Side-chain swaps in a minibinder against biotin carboxyl carrier protein

The target is the biotin carboxyl carrier protein of acetyl-CoA carboxylase from Verrucomicrobiota, the component that carries biotin between the enzyme's active sites. The sequence used here may be just one domain of it.

Target sequence: MKKNGLSVFEIEKEGFRLKIQRAVPDQTTASAPPAAPSSPKAAAIAAEPTRTPREAAETKPLLKDIVSPMVGTFYRAGSPEAGPFVDVGKTVNEDSVVCIIEAMKVMNEIKAETNGVIAEVVAENGKPVQFGQVLFRVR

Starting design: SFSRDKRLDRLAKYNKKNLKKNGYGYLAEFLDAVVEALKEDPDVVVKVDGEDPEAVAFFRAIVAQLKAVARN

Here is the predicted structure of the unmutated complex.
């Protein structure tokens, strides 16, 4: 008989307890549930890589994107009286802080995680941003 | 999945820093466990409990962010 691994993980330390468990049944078998009651939803829509092979699709060295790792509010500076961390034309490295994303009362310093020169500031100061939303482009 | 796993790692990195800033650095290993579980199965159930309600609430907020990334 084969097994799928553990269904429950628990860790406890210093009065803090974490329990992680899978929602699937035990390893005994995968029962086929009855038919879903509705039409297919958009769950599989985003999996369409579009390919258009073209003559000489060679692109010049492309801009690199710095994207938001979380939902929150975008700020270009650490405080109202400070200047922005970066602007167009500024050189950054992997550890350069480029902005703050404030989520749930937590201010998150976002690092460039790439090397280059800021080519564009895409997000707007004080505006909400989504997961994966482009914040900056780097040349 | 490749892009999603990297997004989870990136978010975990920021949240470990936030844990330390708030005096909850001891929760970093708990965060690692949640991230690894979400990489394998985004639908895992994560239950958090503890004697410090502020630490629990803070960690639950982090878990909610991680689950949102894992499902996108």
């Amino acid at each position: 008989m084969k097994k799928n691994g553990l269904s429950v993980f628990e860790i406890e330390k210093e009065g803090f307890r974490l329990k992680i468990q899978r929602a699937v049944p035990d390893q005994t078998t995968a029962s086929a549930p009855p038919a879903a009651p509705s039409s297919p939803k958009a769950a599989a829509i985003a999996a369409e890589p579009t390919r258009t092979p073209r003559e000489a699709a060679e692109t010049k060295p492309l801009l690199k994107d710095i994207v938001s790792p979380m939902v929150g509010t975008f700020y270009r500076a650490g405080s109202p009286e400070a200047g922005p961390f970066v602007d167009v034309g500024k050189t950054v490295n992997e550890d350069s802080v480029v902005c703050i994303i404030e989520a749930m009362k937590v201010m998150n310093e976002i690092k460039a995680e790439t090397n280059g020169v800021i080519a564009e500031v895409v997000a707007e100061n004080g505006k909400p941003v989504q997961f994966g939303q482009v914040l900056f482009r780097v040349r | 999945s490749f892009s999603r796993d990297k997004r989870l790692d990136r978010l975990a990195k920021y949240n470990k820093k936030n844990l330390k800033k708030n005096g909850y650095g001891y929760l970093a290993e708990f965060l690692d466990a949640v991230v690894e579980a979400l990489k394998e199965d985004p639908d895992v159930v994560v239950k958090v409990d503890g004697e410090d309600p502020e630490a629990v609430a803070f960690f639950r907020a982090i878990v909610a962010q991680l689950k949102a990334v894992a499902r996108n």

The site combines target strands running roughly from Phe9 to Gln21 with a surface around Pro69, Met70, Met104 to Lys111, and Phe131. The binder is a 72-residue protein with three helices and a strand, and each variant is made from the best design so far and compared with it. All structures and binding effects here come from computation, not measurement.

Upon V46I, the complex is predicted to form about as readily as with the starting design. Val46, in the binder's strand, only grazes the target's Leu18, Lys19 and Ile20. The isoleucine version cannot be placed reliably, so what its extra carbon does is unknown. Valine stays.

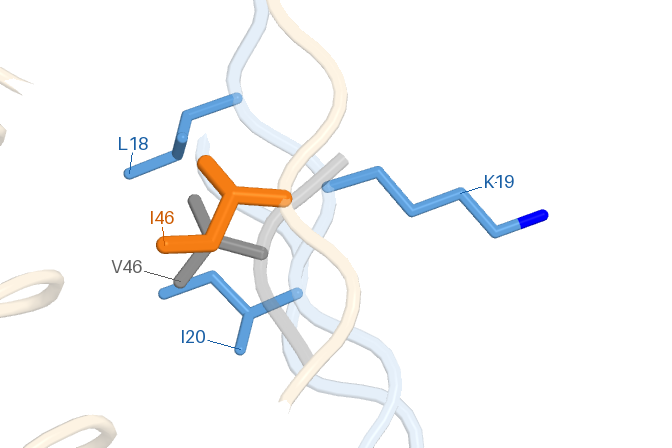
V46I beside the target's Leu18, Lys19 and Ile20, with the old side chain in gray, the new one in orange and target residues in blue. Here and below, any dashes link polar atoms that lie close in one sampled model; the text goes by what most predictions agree on, which may be fewer bonds.

N22Q may make the binder more potent, according to the prediction. Neither asparagine nor glutamine at this first-helix position keeps a steady contact with the target, so the interface does not explain the gain. Glutamine generally suits a helix better, which could help indirectly. The swap is carried forward.

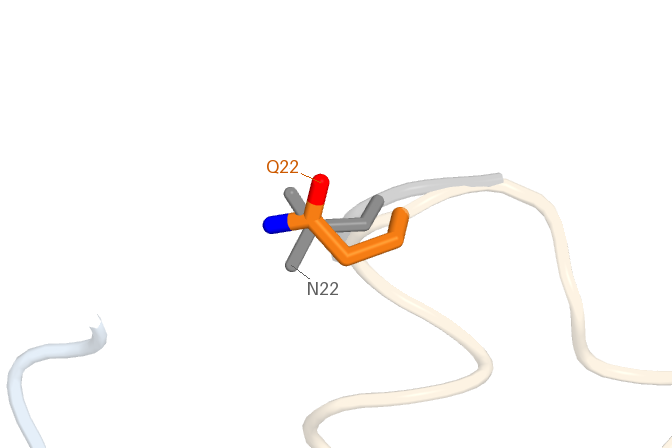
N22Q, with no target residue close enough to be drawn.

After L27F/F30T, predicted affinity is reduced. In the binder's second helix, Leu27 rests against the target's Phe16, while Phe30 spreads across the target's Ile11, Lys13, Phe16 and Leu18. The variant has no dependable pose. A small, polar threonine probably cannot cover that patch, though the bulkier ring at 27 may share the blame. Both swaps are dropped.

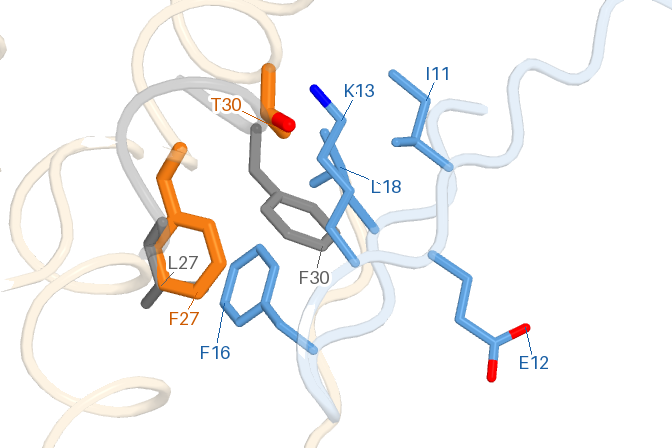
L27F/F30T with the target's Ile11, Glu12, Lys13, Phe16 and Leu18.

In the K13R/V56I variant, the modelled bond with the target is about as strong as in the best design so far. The binder's Lys13, in the first helix, hardly reaches the target's Glu113, whereas arginine forms a salt bridge with it. In the third helix, isoleucine at 56 has less contact with the target's Phe16 than valine did. The effects may cancel or both be small, and neither swap is kept.

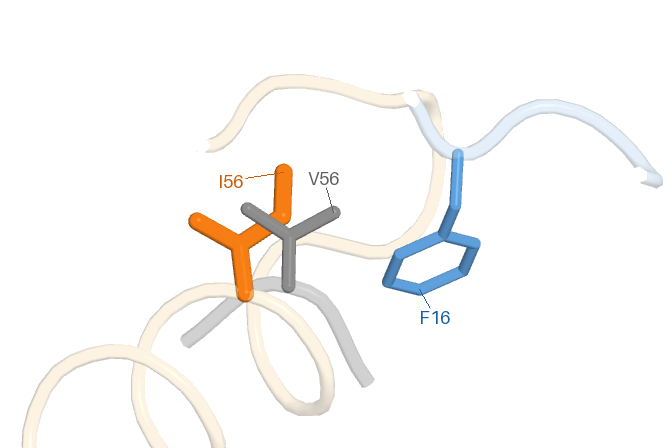
V56I next to the target's Phe16.

After K47E/E51K, the binder is expected to hold on about as tightly as before. Strand position 47 and loop position 51 hydrogen-bond to the target's Lys19 and Gly15, respectively, backbone to backbone, and those bonds survive the charge reversals. Position 51 loses its packing against Gly15, while the binder's Phe2 gains contact with the target's Val67. The pair is not adopted.

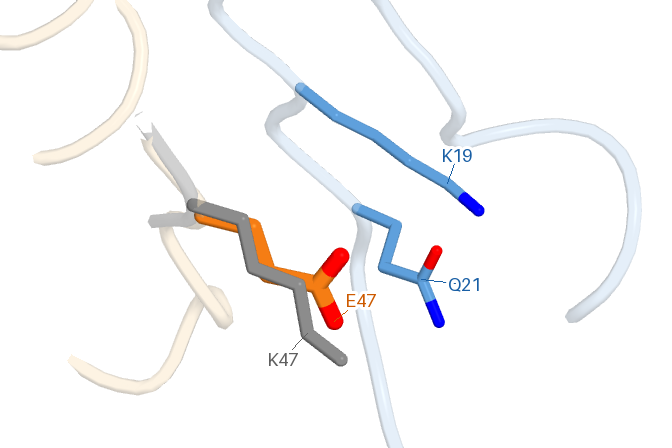
K47E with the target's Lys19 and Gln21.

Upon R10Y, the complex is predicted to form less readily. In the best design so far, Arg10 of the first helix lies against the target's Pro69, hydrogen-bonds to the backbone of Val67 and forms a salt bridge with Glu113. Tyrosine's placement is uncertain, but it has no positive charge to offer that glutamate, a likely reason for the loss. Arginine stays.

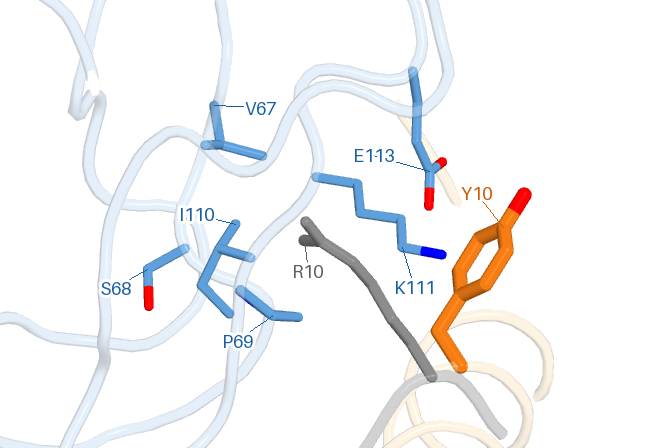
R10Y near the target's Val67, Pro69 and Glu113.

N18M, as modelled, may leave the binder less potent. The binder's Asn18, in the first helix, touches the target's Val106 and hydrogen-bonds to Asn108. Methionine cannot make the same bond, and in this design it yields no trustworthy pose to show whether anything compensates. Asparagine is retained.

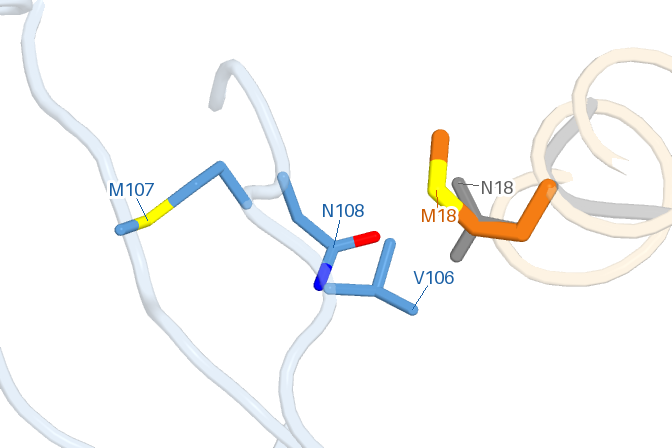
N18M laid onto the earlier design's pose, with the target's Val106, Met107 and Asn108.

After Y26L/V69L, predicted affinity is improved. In the second helix, Tyr26 met the target's Glu14, and leucine also reaches the hydrophobic ring of Phe16. Position 69, in the third helix, contacts the target's Phe131 either way. Elsewhere, the binder's Leu11, Phe30 and Val46 pick up the target's Phe131, Arg17 and Ile20, respectively, while its Val48 and Phe59 lose Phe16. With so much shifting, neither swap can be credited alone. Both are carried forward.

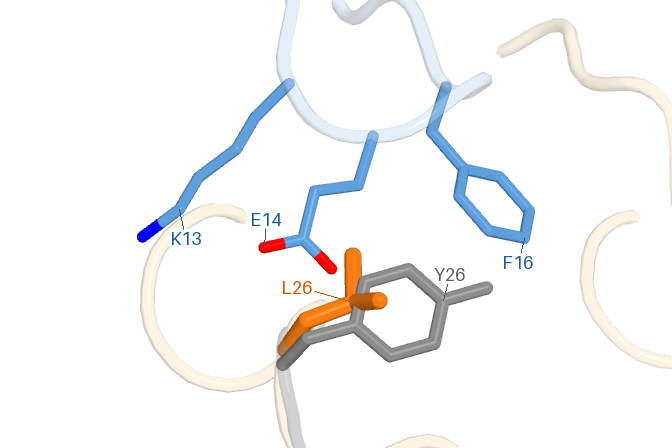
Y26L with the target's Lys13, Glu14 and Phe16.

In the R10L variant, the computed bond with the target is far weaker than in the best design so far. No reliable pose emerges, but leucine can supply neither arginine's hydrogen bond to the target's Val67 nor its salt bridge with Glu113. Together with the tyrosine result, this suggests that hydrophobic bulk is not enough here. The swap is discarded.

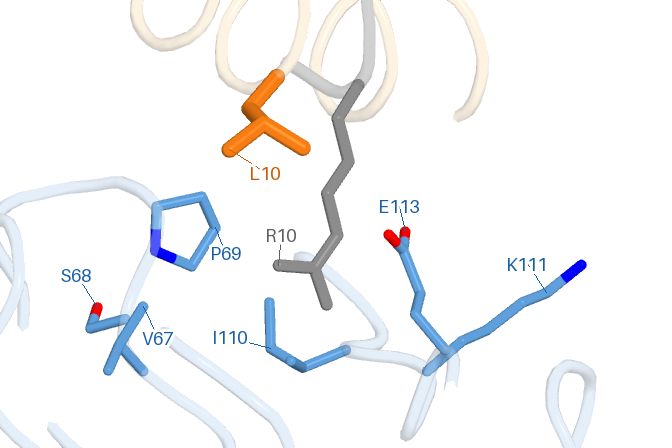
R10L near the target's Val67, Pro69 and Glu113.

After N18M/V45P, the binder is predicted to hold on much more loosely. Methionine again removes the amide that bonds to the target's Asn108. The binder's Val45 pairs through its backbone with the target's Gln21, and proline, rigid and lacking a backbone NH, is often awkward in a strand. The complex is too uncertain to divide the blame, and neither swap is kept.

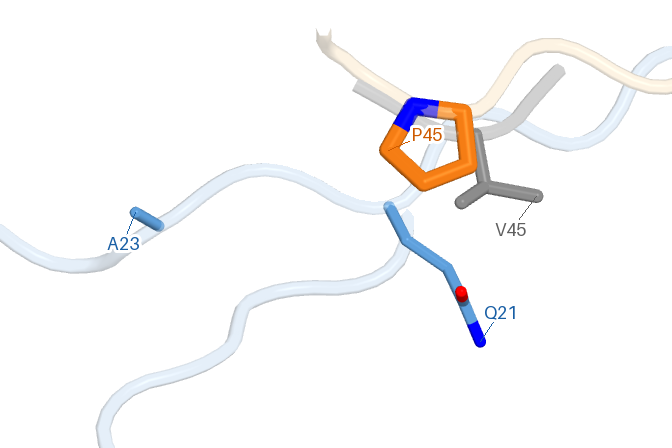
V45P beside the target's Gln21 and Ala23.

Upon A33V/D49E, the complex is expected to form far less readily. Ala33, in the binder's second helix, sits against the target's Phe9, and Asp49, in its strand, makes a backbone hydrogen bond with the target's Arg17. A branched valine might crowd the first contact, or a longer acid might unsettle the second, but without a credible pose these remain guesses. The pair is dropped.

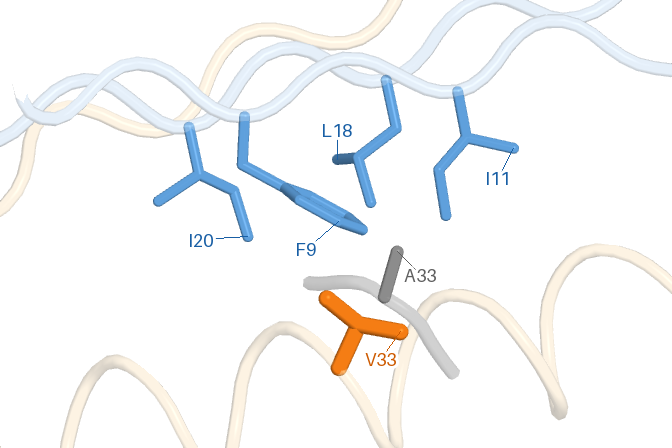
A33V with the target's Phe9, Ile11, Leu18 and Ile20.

A68L may make the binder much less potent, the prediction indicates. Ala68, late in the third helix, only brushes the target's Phe131. A larger hydrophobic side chain could in principle extend that contact, but the leucine variant does not settle into a clear pose, and the contacts do not say why. Alanine stays.

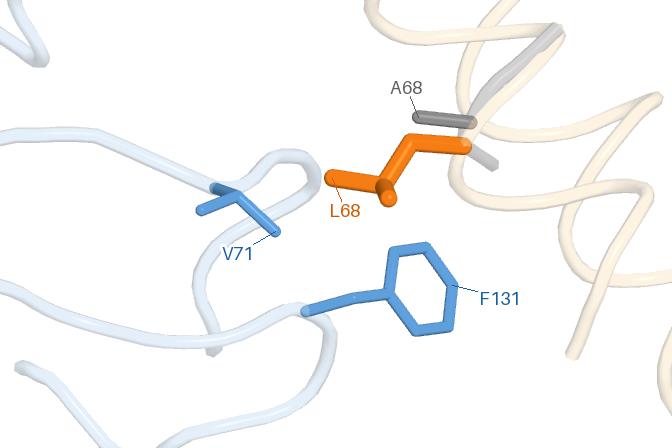
A68L near the target's Val71 and Phe131.

After N18M, now in the design carrying Leu26 and Leu69, predicted affinity is sharply reduced. Asn18 still touches the target's Val106 and bonds to Asn108, and the methionine version again cannot be positioned with confidence. This design seems unable to make up for the lost bond, and the swap is rejected.

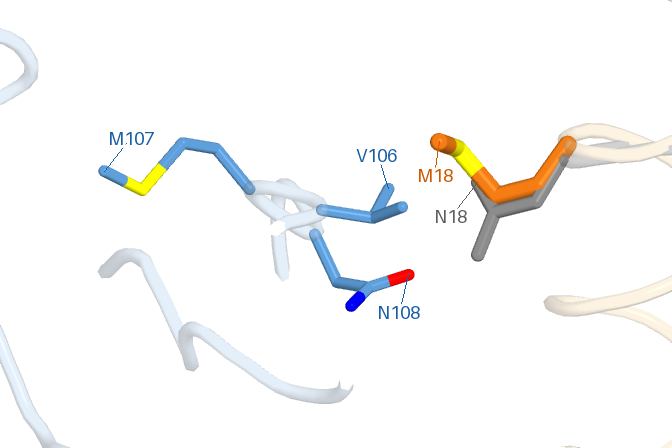
N18M laid onto the earlier design's pose, beside the target's Val106, Met107 and Asn108.

In the N15L/L69V variant, the modelled bond with the target is far stronger than in the best design so far. Locally, little changes: position 15 in the first helix still just skims the target's Met104, and the restored Val69 still meets Phe131. Farther off, the binder's Lys21 gains a hydrogen bond to the backbone of the target's Met107, Gln22 reaches Val106, and Val48 regains Phe16. The binder's Lys17 is no longer close to the target's like-charged Lys111, though Leu11 loses Phe131 and Leu26 loses Glu14. The first helix may be seated better, but the cause cannot be assigned to one swap. Both are carried forward.

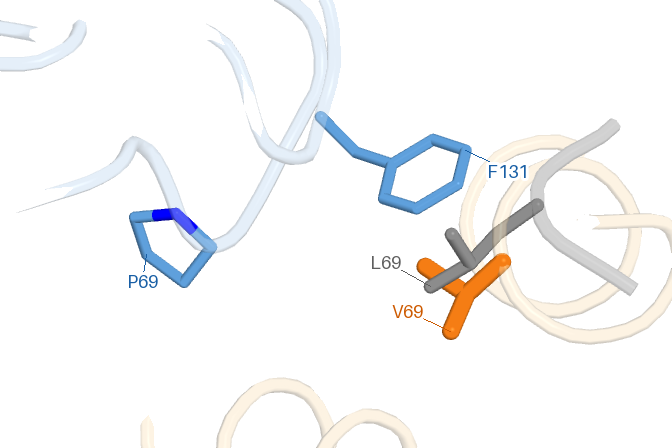
L69V with the target's Pro69 and Phe131.

After V45P alone, the binder is predicted to hold on more loosely. Proline keeps a backbone hydrogen bond with the target's Gln21 and adds packing against it. However, the binder's Asp41 loses its salt bridge with the target's Arg22, and its Lys17 again approaches the target's Lys111. The rigid ring may shift the neighbouring loop, so valine stays.

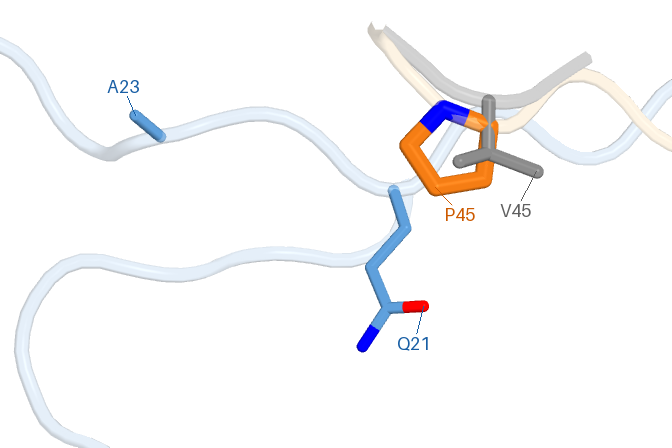
V45P with the target's Gln21 and Ala23.

Upon K47E/A68I, the complex is predicted to form more readily. Glu47 preserves the backbone bond with the target's Lys19. Where Ala68 scarcely touched the target's Phe131, isoleucine fits against both Phe131 and Val71. The binder's Arg7 also gains Phe131 and its Phe30 gains Arg17, although Lys17 sits near the target's Lys111. The added hydrophobic contact is a plausible contributor, but neither swap is tested alone. The contrast with leucine at 68 could reflect side-chain shape or the other changes in the design. Both swaps are carried forward.

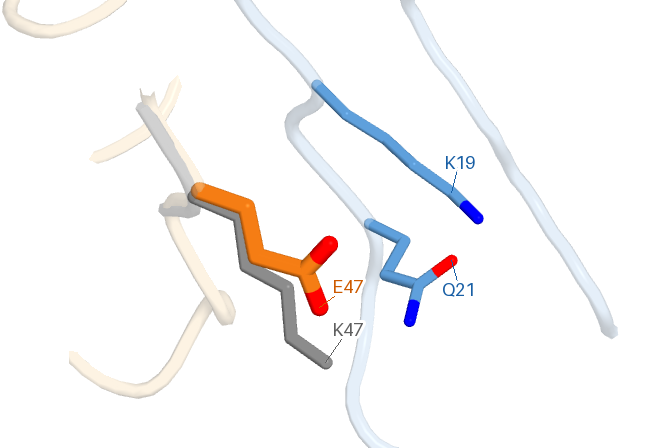
K47E beside the target's Lys19 and Gln21.

Y14K may render the binder far less potent in the prediction. Tyr14, in the first helix, lies across the target's Pro69, Met70 and Ile110 and hydrogen-bonds to the backbone of Lys111. The lysine variant has no convincing pose. A thin, charged chain is probably a poor substitute for a ring on this hydrophobic surface, and tyrosine stays.

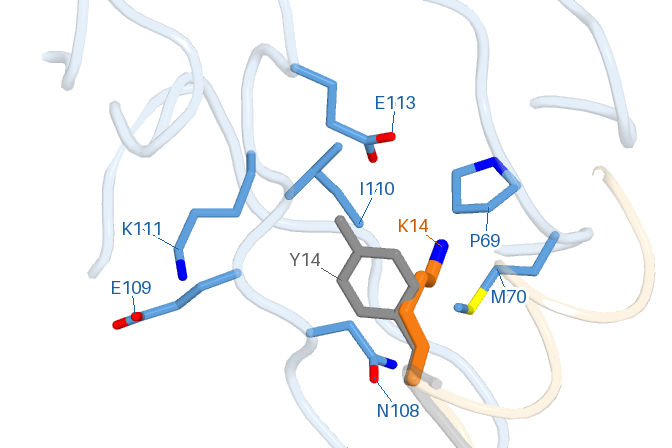
Y14K laid onto the earlier design's pose, near the target's Pro69, Met70, Ile110 and Lys111.

After N18M in this newer design, predicted affinity is essentially unchanged. Methionine now has a defined place against the target's Ala103, Met104, Val106 and Asn108. That broader packing seems to offset the lost hydrogen bond, so the cost of a swap can depend on the rest of the binder. With no clear gain, asparagine is retained.

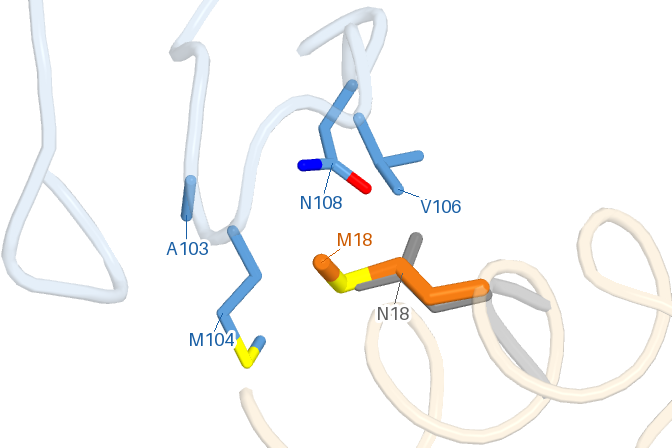
N18M with the target's Ala103, Met104, Val106 and Asn108.

In the R10H variant, the computed bond with the target is weaker than in the best design so far. Histidine touches and hydrogen-bonds to the target's Glu113, but the salt bridge and the contacts with Val67 and Pro69 are gone. The binder's Leu26 and Asp52 gain contact with the target's Phe16, apparently without making up the difference. Histidine is shorter and mostly uncharged, which again points to arginine's reach and charge. The swap is dropped.

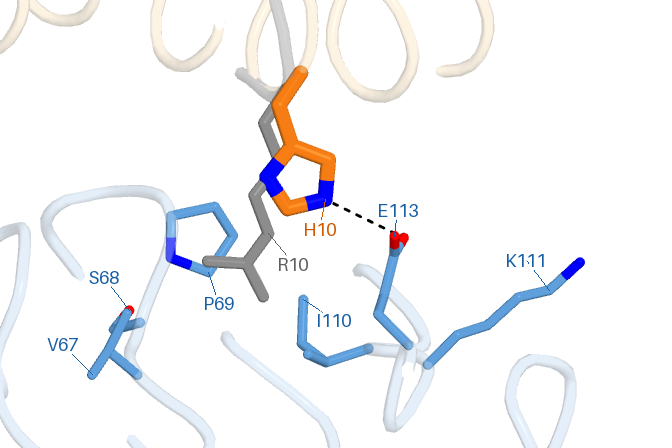
R10H near the target's Val67, Pro69 and Glu113.

The best design overall is the K47E/A68I variant, which differs from the start by N15L/N22Q/Y26L/K47E/A68I. It is predicted to bind far better than the starting design, and its interface is modelled with confidence.

Final design: SFSRDKRLDRLAKYLKKNLKKQGYGLLAEFLDAVVEALKEDPDVVVEVDGEDPEAVAFFRAIVAQLKIVARN

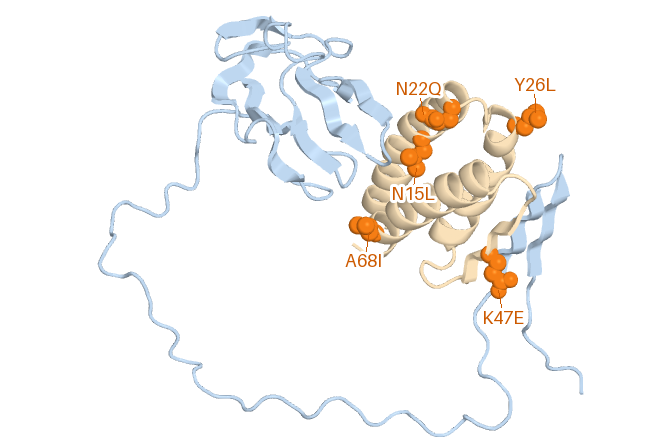
The whole final complex, with the target in pale blue, the binder in pale orange and the side chains that differ from the start as orange spheres.

Against this target, the predictions favor a first helix with a long, positive arginine at 10, reaching the target's Val67 backbone and Glu113, and an aromatic tyrosine at 14, covering Pro69, Met70 and Ile110. At binder position 18 they favor asparagine bonded to the target's Asn108, with methionine matching it in only one design. Glutamine is preferred at 22, and leucines at 15 and 26 belong to successful pairs of swaps.

The favored second helix lays Leu27, Phe30 and the small Ala33 over the target's hydrophobic strand face around Phe9, Ile11, Phe16 and Leu18. Beside it, binder positions 45, 47, 49 and 51 pair with the target's backbone from Gln21 to Gly15, and charge reversal is tolerated at 47 and 51. In the third helix, the branched Ile68 and Val69 meet the target's Phe131. The predictions argue against tyrosine, leucine or histidine at 10, lysine at 14, proline at 45 and the paired swaps L27F/F30T and A33V/D49E, and against leucine at 68 in the one design where it is tried.